The target is a secreted protein with this sequence: MKRIGLLIAALAAFHATASSPQAWAESERAMRAACLKASGLKNARVEGDIIHYGDDVGYSALFIGGRYPQPFMKNQPGRELCLYQRATQKAAVQAMEGD

The starting antibody Fv, with heavy (H:) and light (L:) chains each numbered sequentially, is: VH: QVQLVQSGAEVKKPGSSVKVSCKASGYTFTDDFMSWVRQAPGQGLEYLGIIDPDDGDTNYNEKFKGRVTITADKSTSTAYMELSSLRSEDTAVYYCARFDLDENGIPHGMDVWGQGTMVTVSS VL: DVVMTQSPLSLPVTLGQPASISCRSSQSLLFIGGVTLLYWFQQRPGQSPRRLIYKVSNRDSGVPDRFSGSGSGTDFTLKISRVEAEDVGVYYCMQILTPDYTFGQGTKLEIK

Predicted structure:
Amino acid sequence: MKRIGLLIAALAAFHATASSPQAWAESERAMRAACLKASGLKNARVEGDIIHYGDDVGYSALFIGGRYPQPFMKNQPGRELCLYQRATQKAAVQAMEGD
Amino acid sequence: QVQLVQSGAEVKKPGSSVKVSCKASGYTFTDDFMSWVRQAPGQGLEYLGIIDPDDGDTNYNEKFKGRVTITADKSTSTAYMELSSLRSEDTAVYYCARFDLDENGIPHGMDVWGQGTMVTVSS
Amino acid sequence: DVVMTQSPLSLPVTLGQPASISCRSSQSLLFIGGVTLLYWFQQRPGQSPRRLIYKVSNRDSGVPDRFSGSGSGTDFTLKISRVEAEDVGVYYCMQILTPDYTFGQGTKLEIK
Repeated sequence: MKRIGLLIAALAAFHATASSPQAWAESERAMRAACLKASGLKNARVEGDIIHYGDDVGYSALFIGGRYPQPFMKNQPGRELCLYQRATQKAAVQAMEGD
Repeated sequence: QVQLVQSGAEVKKPGSSVKVSCKASGYTFTDDFMSWVRQAPGQGLEYLGIIDPDDGDTNYNEKFKGRVTITADKSTSTAYMELSSLRSEDTAVYYCARFDLDENGIPHGMDVWGQGTMVTVSS
Repeated sequence: DVVMTQSPLSLPVTLGQPASISCRSSQSLLFIGGVTLLYWFQQRPGQSPRRLIYKVSNRDSGVPDRFSGSGSGTDFTLKISRVEAEDVGVYYCMQILTPDYTFGQGTKLEIK
């Protein structure tokens, strides 16, 4: 009985929210990696800071800069907006329209 | 009227090279890109590469990089595709296709195709 | 590479009946300016391919209005409202979003 209670308590502690500086750093590194992996640009780099929306929206965003890989774009610079759903750790990118 | 006329059929031995020509007429050759596509007998379409005839800039399908060379001669309005180190699986009809652009520089895709050039690779 | 998957690969149709060809891409084909880089070609027996539809739904000049394209994201459809004998051939979808342009496997349309 006491050992079963300790396992339940350890599992509950294991599900605690990730609010430590280490947990935030890991979360942001995962987001950057997921966004860059989803990118359609060559030489892609994260530009600027991560933008966090509140938990009621549940997304974070960042910008990616790079070059268009399509031959018809003649190596022009491009930008993407990455949306990252924190709950699922899924990233989606969309090319940004020009001015 | 836009036309792309390709060179005649070729029979080649394994290990050799082939160079197919594509003469364009009826438009300004340097205004649009020229692409190359092949089709093995009874098979689907496979993209090889593209050239901007204006500056000679090329992009090749990674599958063929190192074996394919695409060039263009502005003075004769002719594009060329050369495939080296030929193998039996390179037996195919080779097409050139114009890659026309809209007013924003976005392609309408391969709008005009050449008649095709049969290349047979056999011992 | 972006994989383009067509369905069905063989399509027997009765003259005058509708036909529908599906093309699915392994990723979104959406590009800048709201443009989706998906194209349809027809290859009649013994002929070079012919462009039918560009940018999902735009019918090429000289293509009959019985042909229509639709779809978004990763799921696209070519429809023929009433199949005619001249429609016999192989139909290909193509994407140009990535530098290594890829075609679907082709759908062979035949008259029953």

All structures and outcomes described here are computed predictions, untested by experiment.

## Trial 1: L:L30Q, L:G33L, L:G34A

The binder is changed by L:L30Q, L:G33L and L:G34A, all in CDR-L1, with no net effect on predicted binding. The new L:L33 rests against target E97 and forms a backbone hydrogen bond with it (unprefixed residues belong to the target). However, L:Q30 only grazes Q94, where leucine packed, and L:Y101 in CDR-L3 loses P71. Gains and losses may cancel, and the starting design remains the current lead.

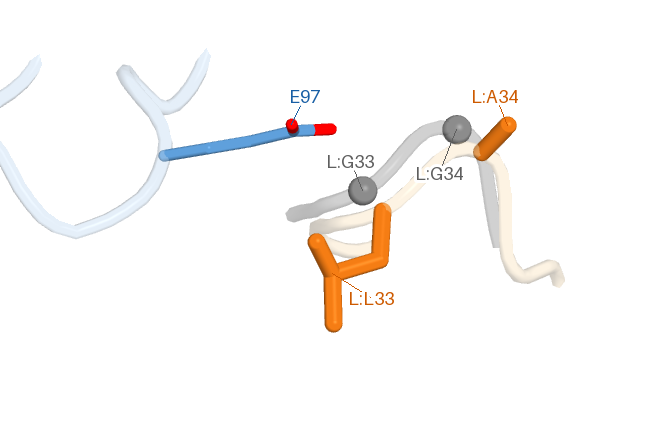
L:G33L and L:G34A beside E97, with old side chains gray, new ones orange and target residues blue. Each close-up shows one of several predicted models, with close polar atoms joined by dashes; a bond that most other predictions lack is treated as absent in the text.

## Trial 2: H:G105L, L:I32L, L:L97V

Binding is evaluated for H:G105L, L:I32L and L:L97V, which are predicted to hurt it. H:L105 in CDR-H3 stays at the margin of F72, and L:V97 in CDR-L3 keeps the backbone hydrogen bond to Q70. L:L32 trades Y68 and A95 for E97, while L:I96 loses F72 and L:Y101 loses P71. Reduced nonpolar packing is a plausible cause, and the substitutions are dropped.

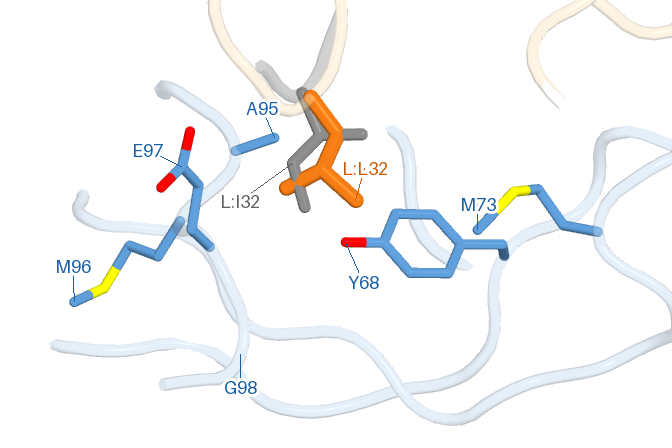
L:I32L among target residues including Y68, A95 and E97.

## Trial 3: L:I32S, L:P99M

The binder bearing L:I32S and L:P99M is predicted to underperform the current lead. In that lead, L:I32 lies against Y68 and A95, and L:P99 in CDR-L3 against P69. Serine offers less hydrophobic surface and methionine lacks proline's rigidity, but the variant cannot be placed reliably on the target, so its contacts are unknown. Neither substitution is kept.

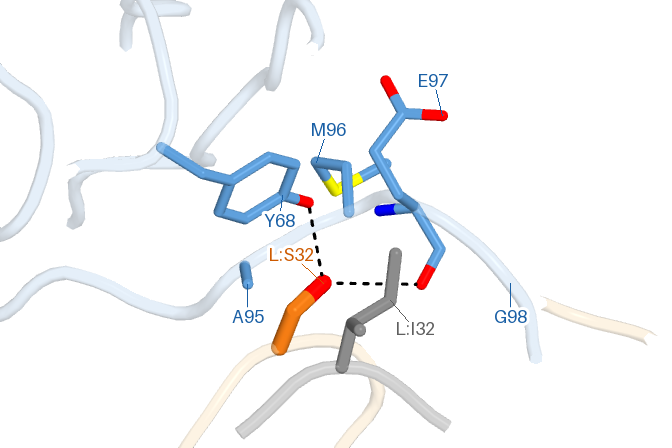
L:I32S with nearby Y68, A95, M96 and E97.

## Trial 4: H:P107W, L:I32Y, L:P99L

For H:P107W, L:I32Y and L:P99L, the computed effect on binding is strongly unfavorable. Each enlarges a contact residue: H:P107 in CDR-H3 meets F72, L:I32 meets Y68 and A95, and L:P99 meets P69. Crowding or altered loop shape could be responsible, though no dependable bound structure emerges to show either. The current lead stands.

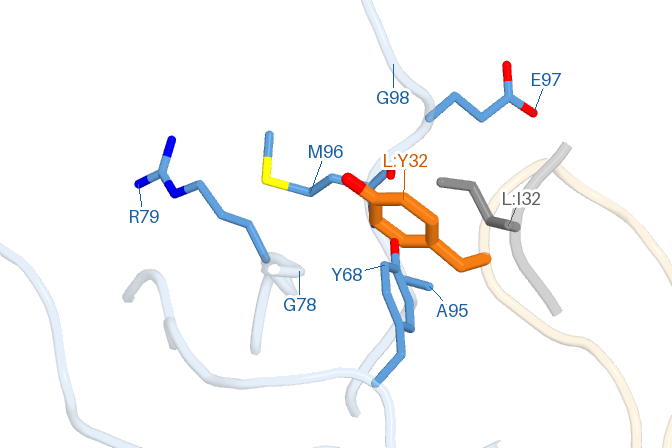
L:I32Y near Y68, A95 and M96, with the variant laid onto the earlier design's pose.

## Trial 5: H:F33L, L:F31I

The binder is changed by H:F33L and L:F31I, and a large predicted impairment follows. H:F33 in CDR-H1 normally contacts F72, while L:F31 in CDR-L1 sits among Y68, Q70, F72 and M73. Smaller aliphatic side chains probably cannot replace these broad aromatic faces, although the variant's binding geometry is uncertain. Both phenylalanines stay.

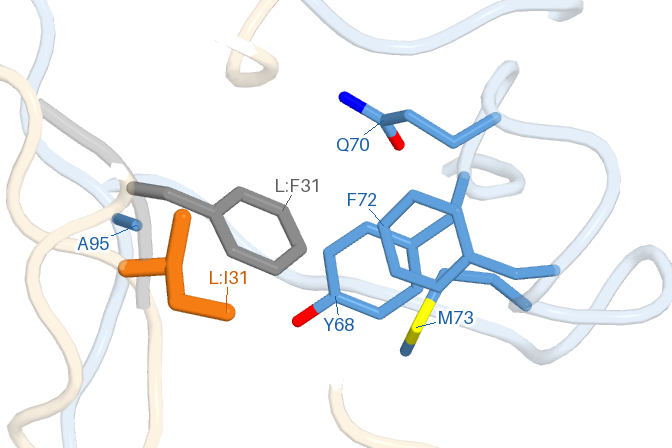
L:F31I with Y68, Q70, F72, M73 and A95.

## Trial 6: H:P107G, L:L97M

Binding is evaluated for H:P107G and L:L97M, which are predicted to help it. Glycine gives up most of proline's contact with F72, but neighboring H:I106 now settles against that ring, perhaps because CDR-H3 can bend more freely. L:M97 preserves the hydrogen bond to Q70, a backbone interaction that leucine and valine also support. Neither substitution can be credited alone, and both enter the current lead.

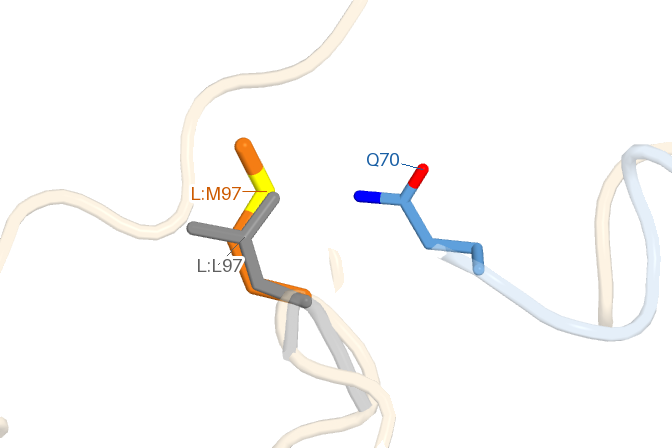
L:L97M beside Q70.

## Trial 7: H:F33I, H:G105I, L:M97T

The binder bearing H:F33I, H:G105I and L:M97T falls far below the current lead in predicted binding. Beforehand, H:F33 presses on F72, H:G105 skims F72 and M73, and L:M97 bonds to Q70. All the replacements are β-branched, which may restrict loop conformations, and an aromatic ring is lost. The modelled complex is too uncertain to test these explanations, and the set is discarded.

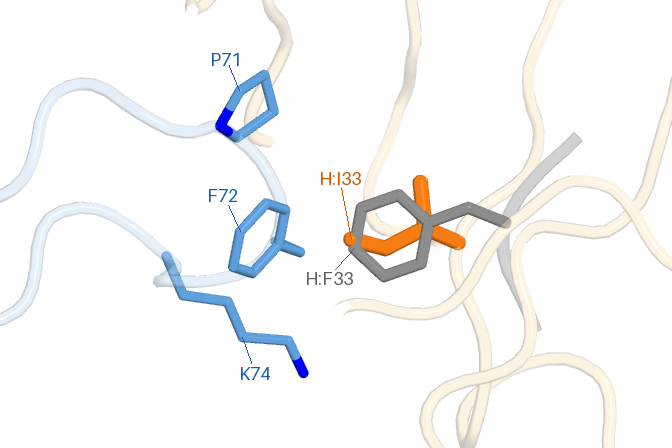
H:F33I with P71, F72 and K74.

## Trial 8: L:G33Y

For L:G33Y, the predicted effect on binding is favorable. Glycine offered E97 a backbone hydrogen bond, whereas tyrosine packs against it, and L:F31 now reaches A95. Although glutamate is charged, its methylene groups provide a surface on which a ring can rest. The added packing likely explains the gain, and L:Y33 joins the current lead.

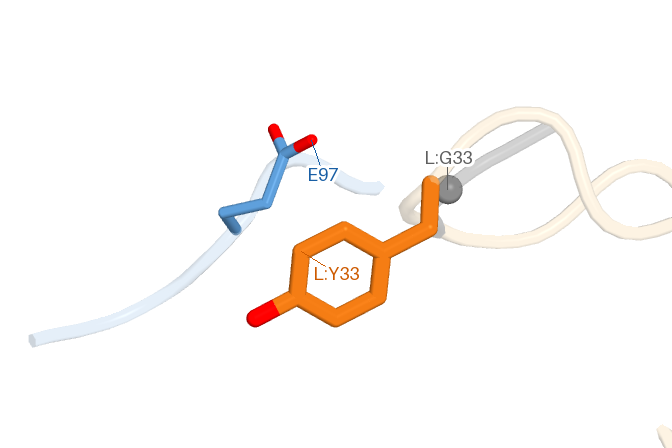
L:G33Y beside E97.

## Trial 9: H:F99D, L:Y33G, L:Y101I

The binder is changed by H:F99D, L:Y33G and L:Y101I, and predicted binding is impaired. In the current lead, H:F99 in CDR-H3 contacts F72 and L:Y101 contacts P71, but neither replacement engages the target consistently. L:G33 reverts to a backbone hydrogen bond with E97, while L:F31 loses A95 and L:I32 loses M96. Undoing trial 8 probably contributes, alongside the loss of the other rings. None is kept.

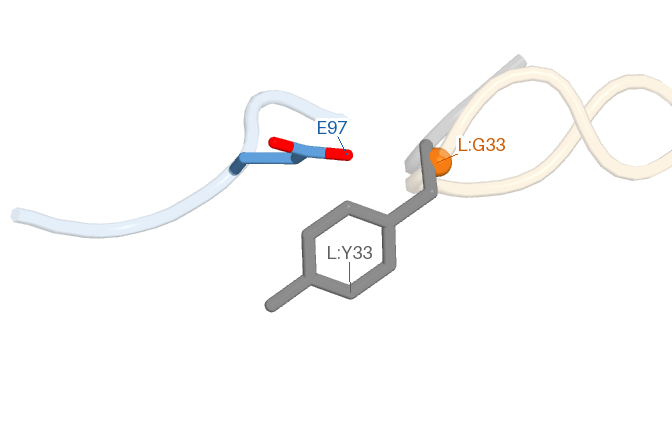
L:Y33G beside E97.

## Trial 10: L:I32F

Binding is evaluated for L:I32F, which is expected to hurt it. Phenylalanine retains isoleucine's contacts with Y68, A95 and E97 but misses M96. Its neighbors also suffer: L:L30 loses a backbone hydrogen bond to Q94, L:F31 loses A95, and L:Y33 no longer packs against E97. The bulkier ring appears to unsettle CDR-L1 along the target strand, so isoleucine stays.

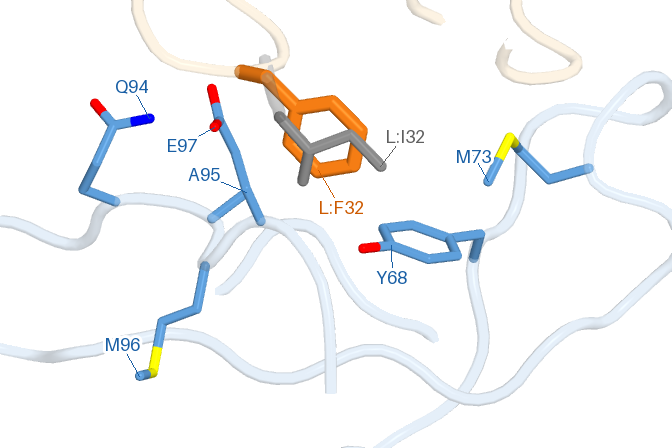
L:I32F with Y68, M73 and the stretch from Q94 to E97.

## Trial 11: L:F31I

The binder bearing L:F31I alone is predicted to underperform the current lead by a wide margin. Phenylalanine spans Y68, Q70, F72, M73 and A95, whereas isoleucine meets only Q94, which L:L30 gives up for V93. The flat ring seems to bridge the target's short helix and its strand in a way isoleucine cannot. This substitution, which could explain much of trial 5, is rejected.

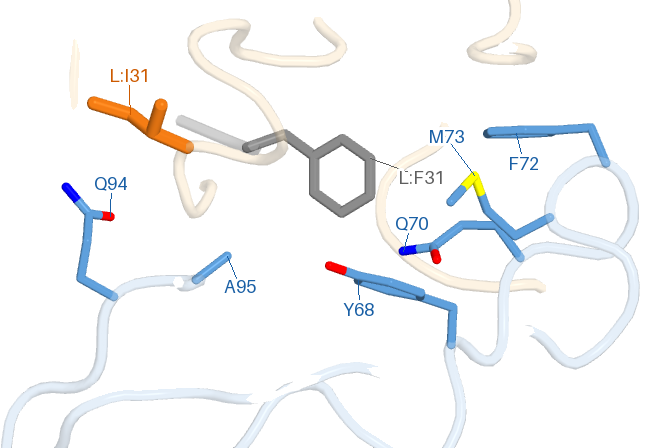
L:F31I with Y68, Q70, F72, M73, Q94 and A95.

## Trial 12: H:D57P, H:I106Y

For H:D57P and H:I106Y, the modelled effect on binding is strongly unfavorable. H:Y106 keeps F72 and adds M73. In CDR-H2, however, proline removes the salt bridge from H:D57 to K74, and the one from H:D55 also disappears, as does the L:L30 hydrogen bond to Q94. Poorer charge pairing with the lysine probably outweighs any added packing. The current lead is unchanged.

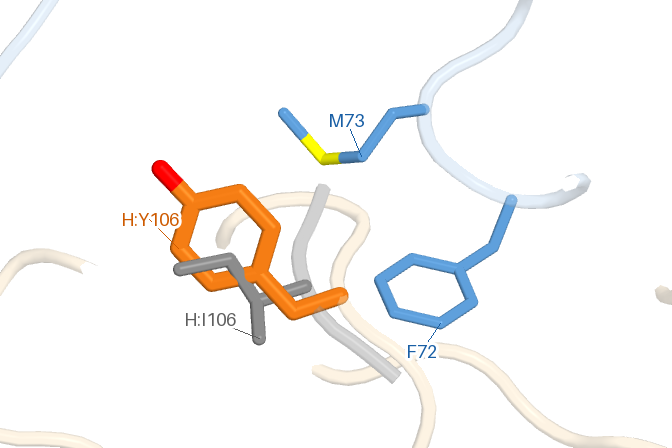
H:I106Y beside F72 and M73.

## Trial 13: L:L37Y, L:P99G

The binder is changed by L:L37Y and L:P99G, with severe impairment of predicted binding. L:L37 in CDR-L1 lies at the edge of F72, where tyrosine might crowd the interface. Glycine removes the proline ring that meets P69 and may loosen CDR-L3. Without a trustworthy bound structure, both explanations remain conjecture, and the pair is dropped.

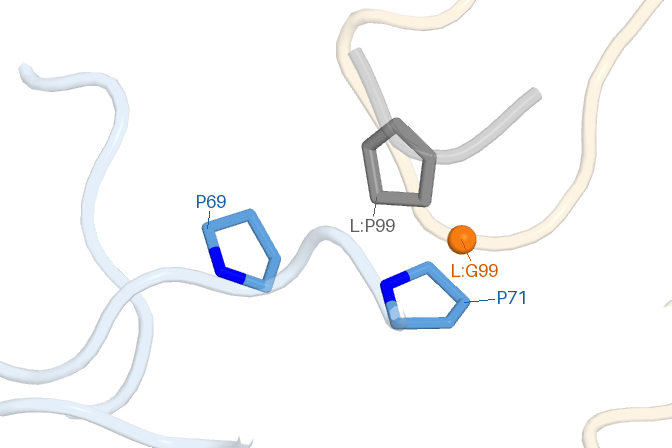
L:P99G with P69 and P71.

## Trial 14: H:H108R, L:L30K, L:I32L

Binding is evaluated for H:H108R, L:L30K and L:I32L, which are predicted to weaken it. Neither H:H108 nor H:R108 in CDR-H3 holds a target contact. L:K30 surrenders the hydrogen bond and most of the packing at Q94, while L:L32 keeps Y68, A95 and M96 but loses E97. A looser fit along the strand is a likely cause, and the current lead stands.

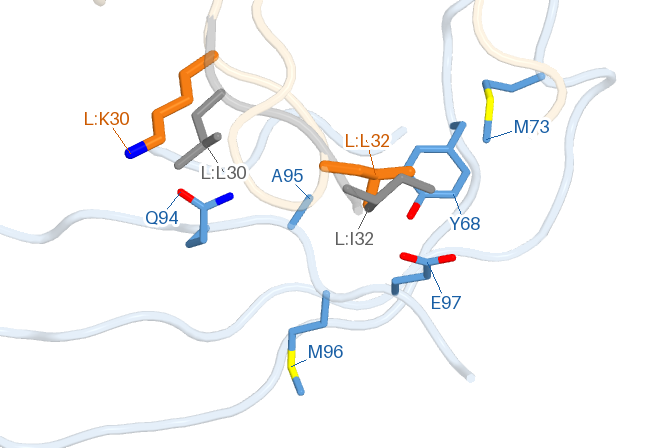
L:I32L and L:L30K with Y68, M73 and the stretch from Q94 to E97.

## Trial 15: H:H108E, L:I96L, L:Y101F

The binder bearing H:H108E, L:I96L and L:Y101F is predicted to outperform the current lead. L:F101 keeps tyrosine's contact with P71 and adds F72, suggesting that a ring without the hydroxyl suits this nonpolar patch. L:L96 contacts F72 as isoleucine did. H:E108 has no lasting target partner, so contacts cannot explain any part it plays. All three substitutions are carried forward.

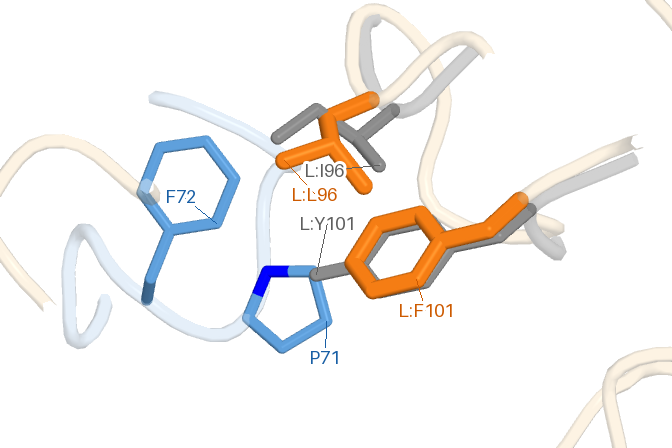
L:Y101F and L:I96L beside P71 and F72.

## Trial 16: L:L96A

For L:L96A, the predicted effect on binding is neutral. Alanine only brushes Q70 and F72, but L:L37 now packs against F72 and may compensate for the missing leucine. A side chain can thus make a contact without being essential. The current lead retains L:L96.

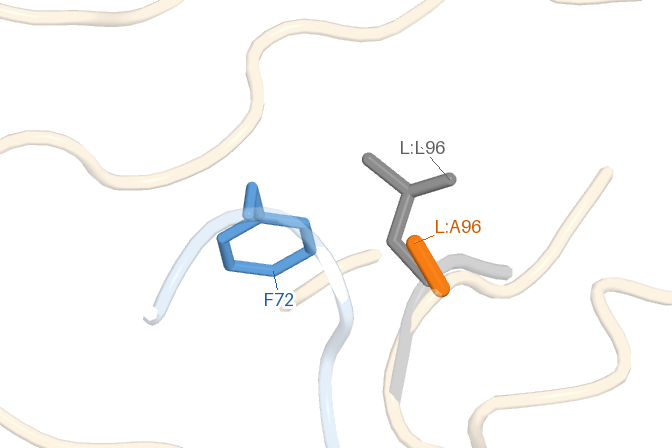
L:L96A beside F72.

## Trial 17: H:G107P, L:L96A, L:M97L

The binder is changed by H:G107P, L:L96A and L:M97L, and predicted binding declines. Proline regains F72, alanine largely releases it, and the backbone bond to Q70 persists. Elsewhere, L:F31 trades A95 for F72, L:Y33 loses a backbone hydrogen bond to E97, and L:F101 loses P71. Since L:L96A alone is neutral, reversing trial 6 is the likelier cause. The set is rejected.

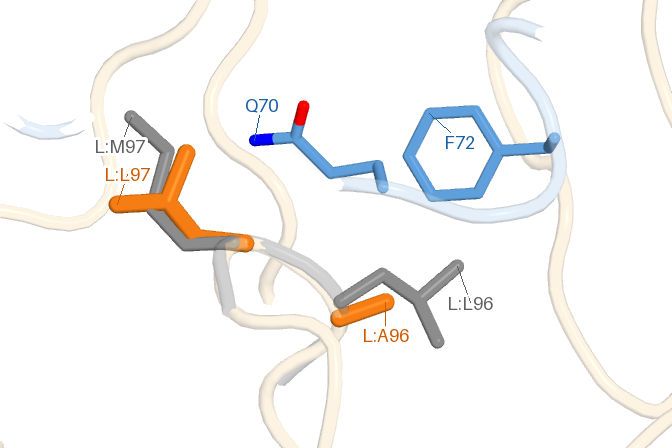
L:L96A and L:M97L with Q70 and F72.

## What the predictions favor

The best design is that of trial 15, with far better predicted binding than the start. It carries H:P107G, H:H108E, L:G33Y, L:I96L, L:L97M and L:Y101F: VH: QVQLVQSGAEVKKPGSSVKVSCKASGYTFTDDFMSWVRQAPGQGLEYLGIIDPDDGDTNYNEKFKGRVTITADKSTSTAYMELSSLRSEDTAVYYCARFDLDENGIGEGMDVWGQGTMVTVSS VL: DVVMTQSPLSLPVTLGQPASISCRSSQSLLFIYGVTLLYWFQQRPGQSPRRLIYKVSNRDSGVPDRFSGSGSGTDFTLKISRVEAEDVGVYYCMQLMTPDFTFGQGTKLEIK

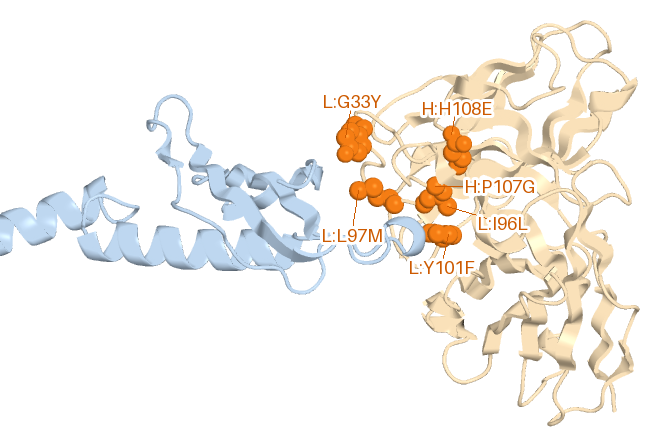
The final complex, with the target pale blue, the binder pale orange and side chains that differ from the start as orange spheres.

The predictions favor a hydrophobic, largely aromatic enclosure for P71 and F72 on the target's short helix. H:F33, H:F99, H:L101, L:L96 and L:F101 surround F72, while H:I50, H:N59 and L:F101 meet P71. Nearby K74 calls for acidic partners, supplied by H:D52, H:D55 and H:D57. On the preceding target loop, L:P99 rests against P69 and L:M97 makes a backbone hydrogen bond to Q70. That methionine and the flexible H:G107 are favored as a pair.

Along Q94 to E97, the favored CDR-L1 combines leucine at L:30, phenylalanine at L:31, isoleucine at L:32 and tyrosine at L:33. Shape appears to matter as much as hydrophobicity, since L:F31I and L:I32F each weaken predicted binding alone, whereas L:96 in CDR-L3 tolerates alanine. With less certainty, because the substitutions come in groups, the predictions also argue against removing the rings of H:F33, H:F99, L:P99 or L:F101, placing lysine at L:30, or disrupting the aspartates around K74.